Mutating a nanobody against a cyanobacterial carrier domain

The surface this nanobody covers is a mostly helical patch on a carrier domain-containing protein from Cyanophyceae. It runs from a lysine, past several aromatic side chains, to an aspartate and an acidic loop. All structures and binding outcomes here are computational predictions, not measurements.

Target sequence: MTQLFEDNKSSEQSEQFTALKISTWLVSYMSDLLEIEPDEVDVETTFARFGLDSSAAVILTGDLGTWLGKEIEPTVMYDYPTIAKLAEYVAEES

Starting nanobody: EVQLLESGGGEVQPGGSLRLSCAASGFIIDIVVMSWYRQAPGKQREWVSYISESGSTKYAESVKGRFTISRDNAKNTLYLQMSSLRAEDTAVYYCAKPRMGTRDPESPENVRVWGQGTLVTVKP

Computed backbone of the complex, before any changes:
């Protein structure tokens, strides 16, 4: 047993959460929530303009946190109010 | 556009095996839960299995131990390996993407995107 005993598992499970991957997740999530096609989800439109209320924001950040394996405060969506900004912020915090 | 395209169905003898494939496009398969359903003639569509974004799997009791769900993230493709097939497994099999955030991924009511289906016939 060497330092390499988890190489195969580490490379498959060692997943980087890039801003692009997080943005793709958020686009898919909003697409499902709004019942529109993913390419109709503009990453520069604010969550407020999509009509996302505070309870939906709590649920979204909870689900995002579960996917990422970390807690995300819903208030972060006020500071980073678009998919593009939120994805970039969350990627830097990962 | 989100699309799911199943293949691999066909006729098989009892006790035989088939591998179903589902090519996904328009989204990345490893960030969502993916499911298989089936619909036998005259019956409602029923959940068969899912694989979560983390790779955790779950199976309907009727297929447990005989079917294996898997995916190839590099090919963006979902699989269902079926073995020890029985006449009651005859059905149209559907690849499905449930809506994200659902608490009940086993319900067809929560499916956002269905594939076209692929027919599996287990000859008596």
């Amino acid at each position: 047993m060497t330092q390499l005993f988890e190489d195969n598992k580490s490379s498959e499970q060692s997943e980087q959460f890039t801003a692009l991957k997080i943005s793709t997740w958020l686009v898919s999530y909003m697409s499902d929530l709004l019942e529109i096609e993913p390419d109709e989800v503009d990453v520069e439109t604010t969550f407020a303009r999509f009509g996302l209320d505070s309870s939906a924001a709590v649920i979204l950040t909870g689900d995002l946190g579960t996917w990422l394996g970390k807690e995300i405060e819903p208030t972060v969506m006020y500071d980073y109010p678009t998919i593009a900004k939120l994805a970039e912020y969350v990627a830097e915090e990962s | 556009e989100v699309q799911l395209l199943e293949s691999g169905g066909g006729e098989v003898q009892p006790g035989g095996s088939l591998r179903l494939s589902c090519a996904a496009s328009g989204f990345i398969i490893d960030i969502v839960v993916m499911s298989w359903y089936r619909q036998a003639p005259g019956k409602q569509r029923e959940w068969v299995s899912y694989i979560s974004e983390s790779g955790s799997t779950k199976y309907a009791e009727s297929v447990k131990g005989r079917f294996t769900i898997s995916r190839d993230n590099a090919k963006n493709t979902l699989y269902l390996q079926m073995s020890s097939l029985r006449a009651e497994d005859t059905a149209v099999y559907y690849c499905a993407k449930p809506r994200m955030g659902t608490r009940d991924p086993e319900s067809p009511e929560n499916v956002r995107v269905w594939g076209q289906g692929t027919l599996v016939t287990v000859k008596p």

Numbering is sequential along each chain, not by an antibody scheme. Every mutation is made in the binder and compared with the working design, meaning the best design so far.

Round 1 changes Arg112 to Asn in CDR3. The arginine lies against target Asp32 and Glu35, forming a salt bridge with Asp32 and a hydrogen bond to the target's Ser31 backbone. The bottom line is poorer predicted binding. No reliable pose emerges, but asparagine, short and neutral, cannot supply that salt bridge.

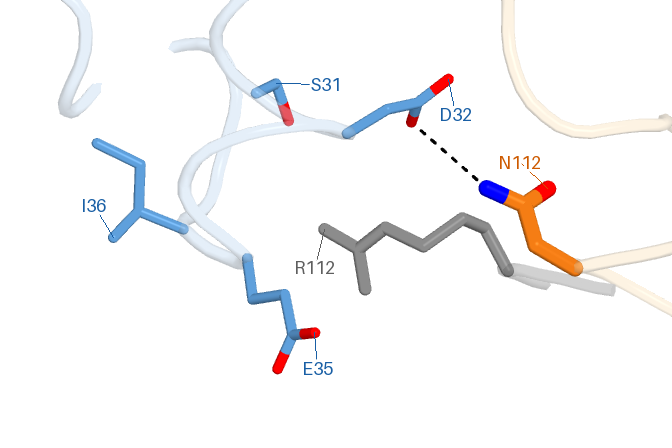
Arg112 (gray) to Asn (orange), with target Ser31, Asp32, Glu35 and Ile36 in blue. Only one of the repeated predictions is pictured each time, with dashes for its possible hydrogen bonds; the description keeps to bonds found in a majority of the models.

Round 2 changes Ile28 to Pro in CDR1, where isoleucine rests on target Thr24. One would expect this variant to bind more tightly, so it becomes the working design. Proline keeps the same contact, and may help by stiffening the loop.

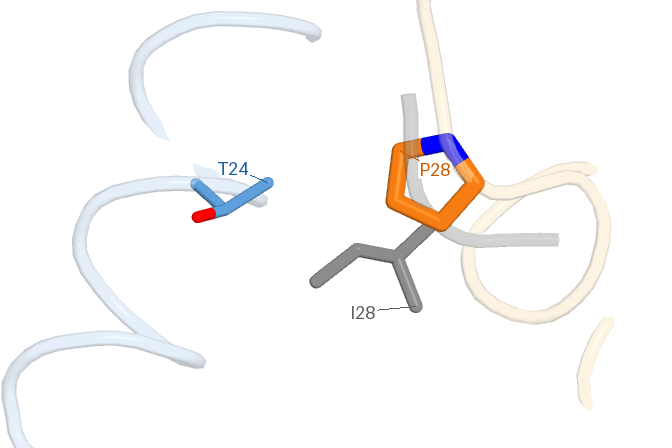
Ile28 to Pro, with target Thr24.

Round 3 tries Asp30 to Tyr, replacing a CDR1 residue that forms a salt bridge with target Lys21. The modeling suggests looser binding, and aspartate stays. The variant's placement is uncertain, though losing the charge pair is a plausible cause.

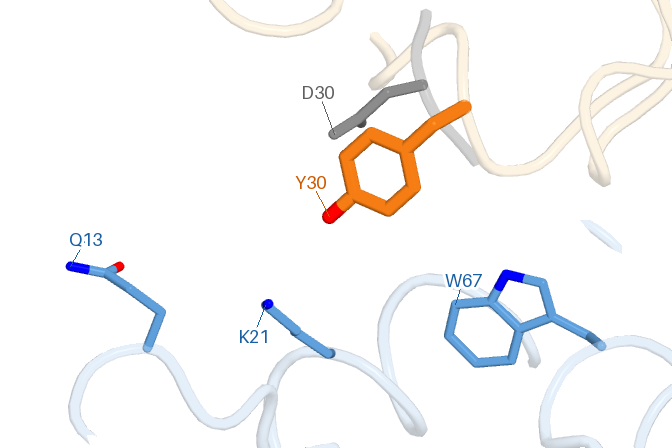
Asp30 to Tyr, with target Gln13, Lys21 and Trp67.

Round 4 changes Met100 to Pro in CDR3. Methionine nestles against target Trp25, Ser28 and Tyr29, while its backbone hydrogen-bonds to target Asp32. Computationally, the variant compares very unfavorably with the working design. It has no dependable pose, but proline lacks both methionine's reach and a backbone NH, and either could matter.

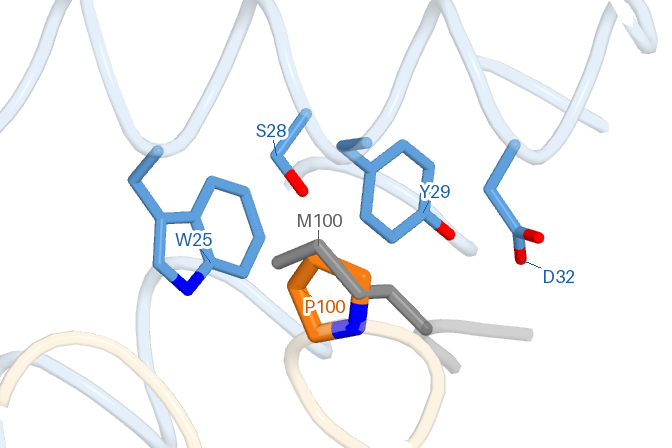
Met100 to Pro, with target Trp25, Ser28, Tyr29 and Asp32.

Round 5 tries Asp30 to Trp, again replacing the partner of target Lys21. The predicted outcome is a loss of affinity. Tryptophan leans on target Lys21 and Thr24, and binder Glu1 gains a backbone hydrogen bond to target Glu37. These apparently cannot offset the lost salt bridge and binder Arg112's lost hydrogen bonds to the target backbone at Ser31 and Ile36.

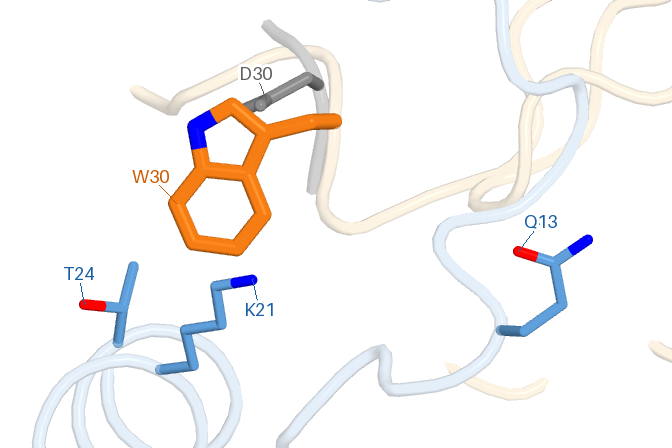
Asp30 to Trp, with target Gln13, Lys21 and Thr24.

Round 6 changes Arg99 to Tyr in CDR3. The arginine has a salt bridge with target Glu35 and a hydrogen bond to the target's Asp32 backbone. The upshot is improved predicted binding, and Tyr99 is carried forward. The binder repositions, with tyrosine lying against both residues. A broad ring with a polar tip may suit this spot better than a flexible charged chain.

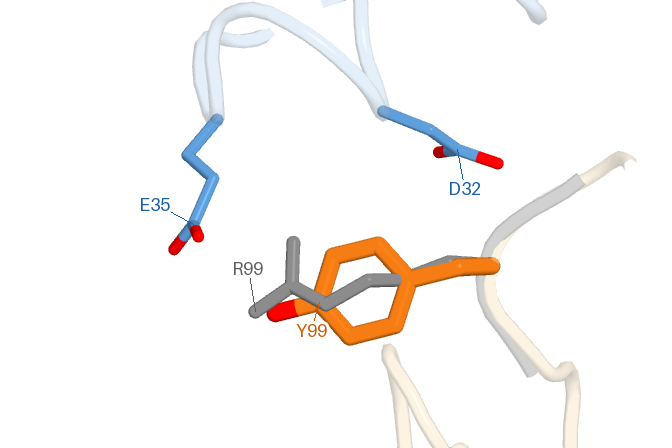
Arg99 to Tyr, with target Asp32 and Glu35.

Round 7 tries Tyr99 to Leu, replacing the ring that covers target Asp32 and Glu35. One would expect much weaker binding, so tyrosine stays. Leucine contacts only Asp32, probably being too short to span both. Binder Asp30 also ends up near target Glu15, where like charges may repel.

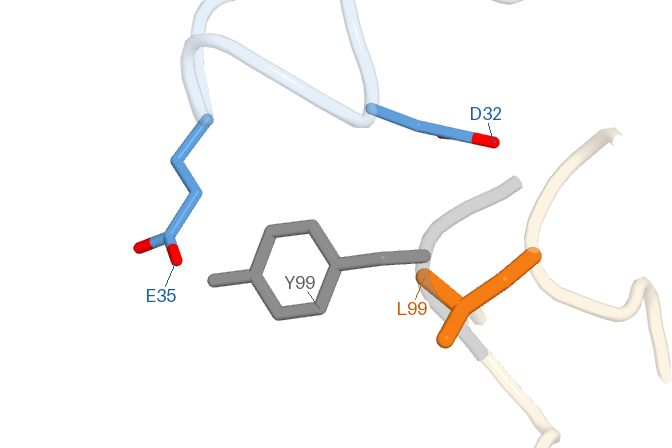
Tyr99 to Leu, with target Asp32 and Glu35.

Round 8 changes Met100 to Phe. Methionine now sits against target Asp32 as well as Trp25, Ser28 and Tyr29, and retains its backbone hydrogen bond. The modeling suggests that binding loosens greatly. No convincing complex forms, perhaps because a rigid ring cannot fit where methionine bends into place.

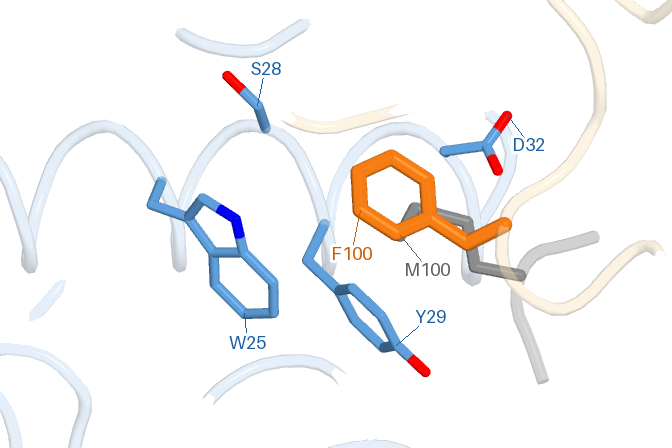
Met100 to Phe, with target Trp25, Ser28, Tyr29 and Asp32.

Round 9 tries Met100 to Tyr, starting from the same contacts along the target helix. Computationally, this variant binds far less favorably than the working design. Its pose is also unresolved, and the added hydroxyl presumably does nothing to relieve the ring's bulk.

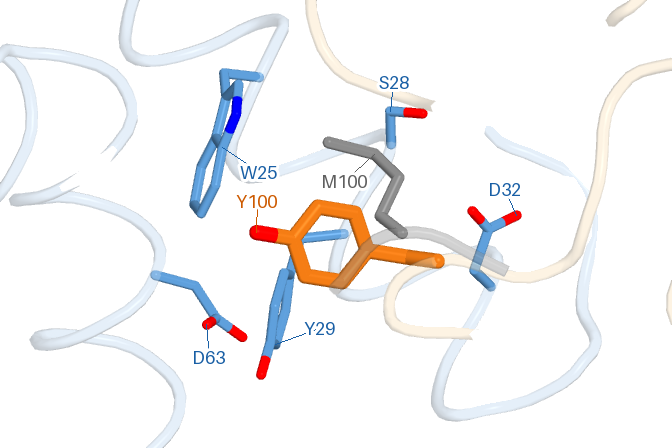
Met100 to Tyr, with target Trp25, Ser28, Tyr29, Asp32 and Asp63.

Round 10 changes Met100 to Asn, at that same site beside target Trp25 and Tyr29. The prediction is a large loss of affinity, so methionine stays. Again there is no trustworthy pose. Bulk cannot explain this one, which suggests that the site needs length and nonpolar character as well as flexibility.

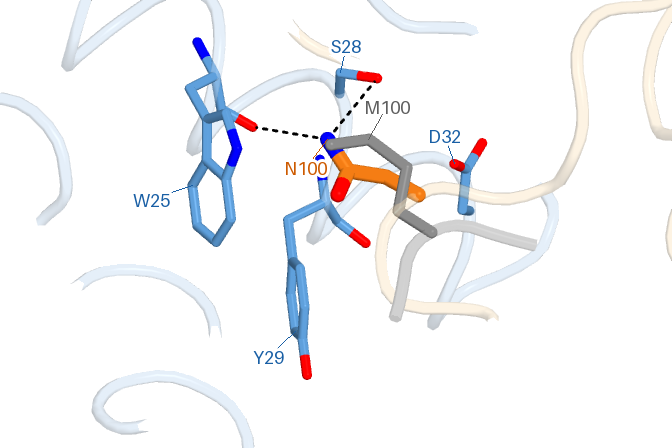
Met100 to Asn, with target Trp25, Ser28, Tyr29 and Asp32.

Round 11 tries Arg112 to Lys. Here arginine contacts target Asp32 and Glu35, pairs with Asp32's charge and hydrogen-bonds to the target's Ile36 backbone. The bottom line is weaker predicted binding. Lysine preserves the salt bridge but loses the Glu35 and Ile36 contacts. The pose also moves, separating binder Val2 from target Pro38 and binder Tyr99 from target Glu35. Charge alone seems insufficient without arginine's broad guanidinium group.

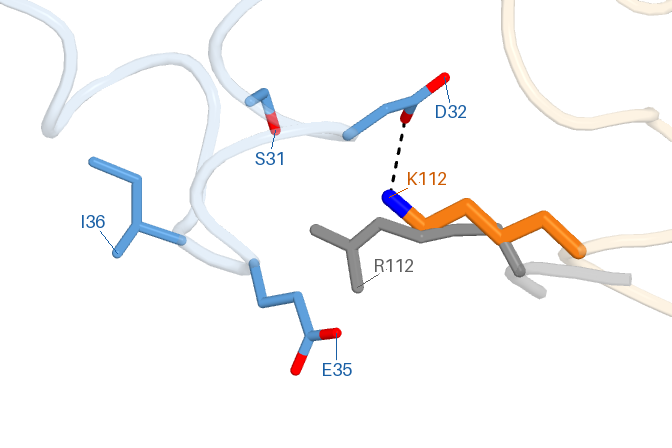
Arg112 to Lys, with target Ser31, Asp32, Glu35 and Ile36.

Round 12 changes Ser52 to Gln in CDR2, where serine makes no consistent target contact. One would expect tighter binding, and Gln52 joins the working design. Glutamine has no lasting contact either, while the binder resettles and its Ile31 leaves target Trp67. The contacts do not explain the gain.

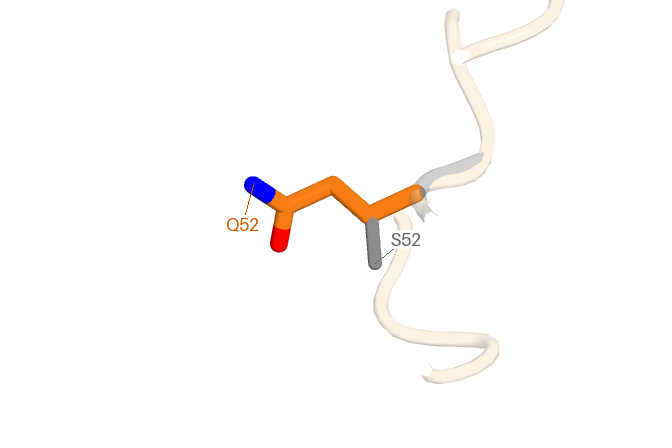
Ser52 to Gln, with the previous binder overlaid on the new pose and no target residue close enough to draw.

Round 13 tries Tyr99 to His. Tyrosine lies on target Asp32 and Glu35 and now also hydrogen-bonds to Glu35. The modeled complex suggests much looser binding. Histidine only grazes Asp32, and binder Arg112 loses its hydrogen bond to the target's Ile36 backbone. As with leucine, failing to reach Glu35 is a likely cause.

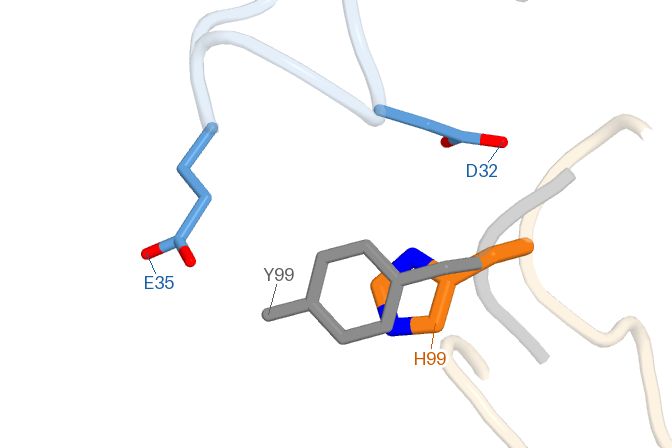
Tyr99 to His, with target Asp32 and Glu35.

Round 14 repeats Asp30 to Tyr, now with Tyr99 and Gln52 in the binder. Aspartate still pairs with target Lys21. Computationally, the variant binds less favorably, so Asp30 remains. Tyrosine merely brushes target Lys21 and Trp67, apparently a poor trade for a salt bridge.

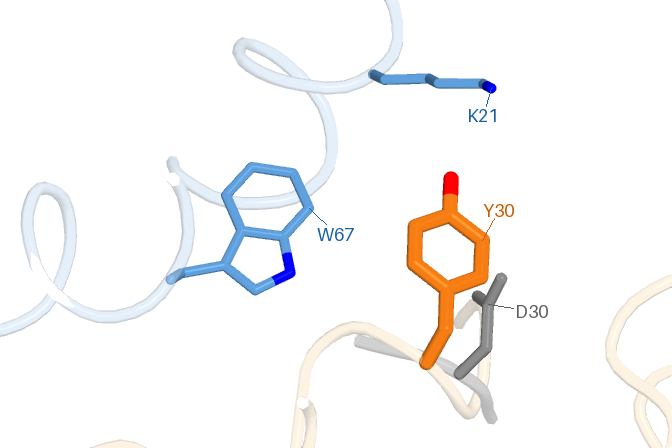
Asp30 to Tyr, with target Lys21 and Trp67.

Round 15 changes Gly26 to Glu in CDR1, where glycine has only glancing contact with target Pro38. Predicted affinity is essentially unchanged, and glycine is kept. The pose shifts and glutamate skims target Met1, Leu4, Phe5 and Pro38, probably too lightly to matter.

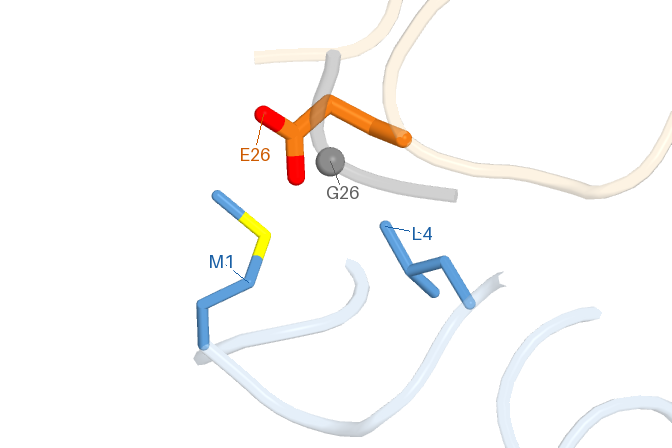
Gly26 to Glu, with target Met1 and Leu4.

Round 16 tries Tyr59 to Leu, at a CDR2 position with no persistent target contact. The upshot is about the same predicted binding, and the mutation is not carried forward. Leucine does not engage the target either, which fits that result.

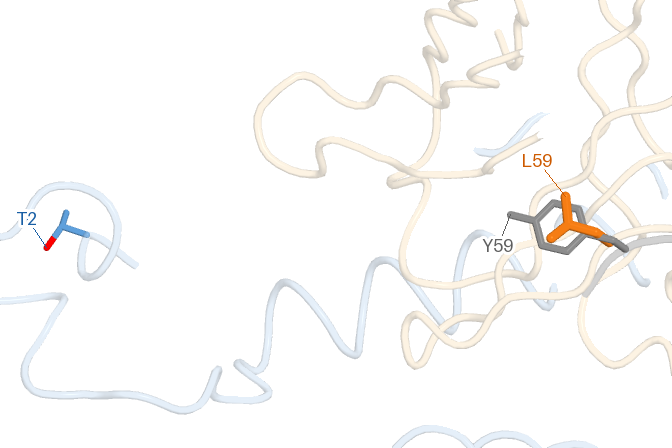
Tyr59 to Leu, with target Thr2.

Round 17 changes Val33 to Ile in CDR1, where valine has no stable contact with the target. One would expect this variant to bind more tightly, and it is kept. Isoleucine adds no regular contact to explain this. Its extra carbon might improve packing within the binder, but that is a guess.

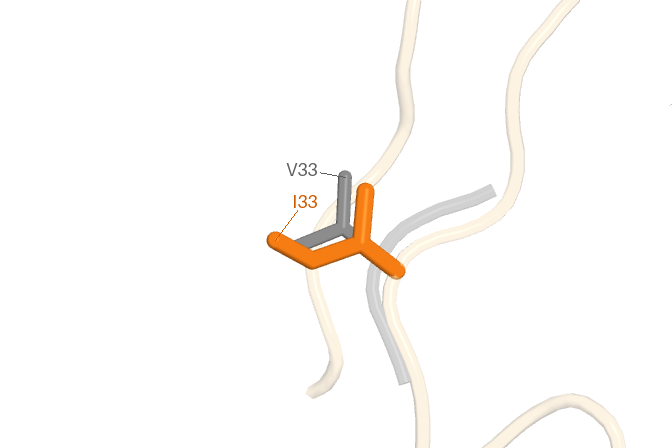
Val33 to Ile, with no target residue close enough to draw.

The best design overall combines Ile28 to Pro, Val33 to Ile, Ser52 to Gln and Arg99 to Tyr. It is predicted to bind far better than the starting nanobody, and its interface is modeled with confidence.

Final sequence: EVQLLESGGGEVQPGGSLRLSCAASGFPIDIVIMSWYRQAPGKQREWVSYIQESGSTKYAESVKGRFTISRDNAKNTLYLQMSSLRAEDTAVYYCAKPYMGTRDPESPENVRVWGQGTLVTVKP

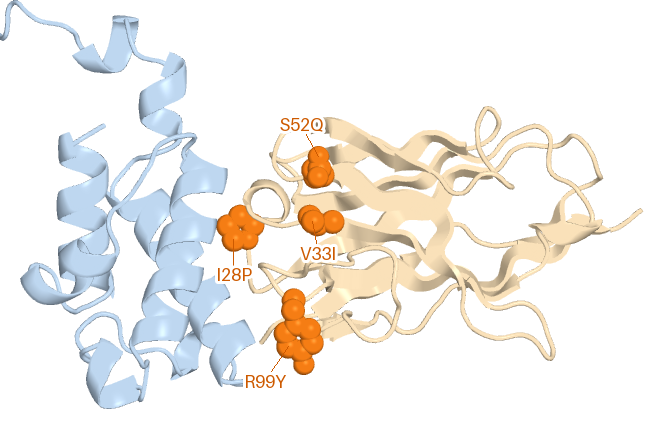
The whole final complex, with the target in pale blue, the binder in pale orange and the side chains that differ from the start as orange spheres.

For this target, the predictions favor a CDR3 gathered around target Asp32 and Glu35. Binder Lys97 and Arg112 both form salt bridges with Asp32, and arginine, preferred over lysine at 112, also hydrogen-bonds to the target backbone. Binder position 99 does best with tyrosine, which reaches both acidic residues. Position 100 favors slender, flexible methionine against target Trp25 and Tyr29.

In CDR1, the predictions favor proline at 28 against target Thr24 and aspartate at 30 facing target Lys21, with the unmutated binder Ile31 covering target Thr24 and Trp25. Binder Ile33 and Gln52 appear to help indirectly. The predictions argue against trading the charge at 30 for a large aromatic or shortening the side chain at 112, and most strongly against leucine or histidine at 99 and proline, aromatic rings or a short polar side chain at 100.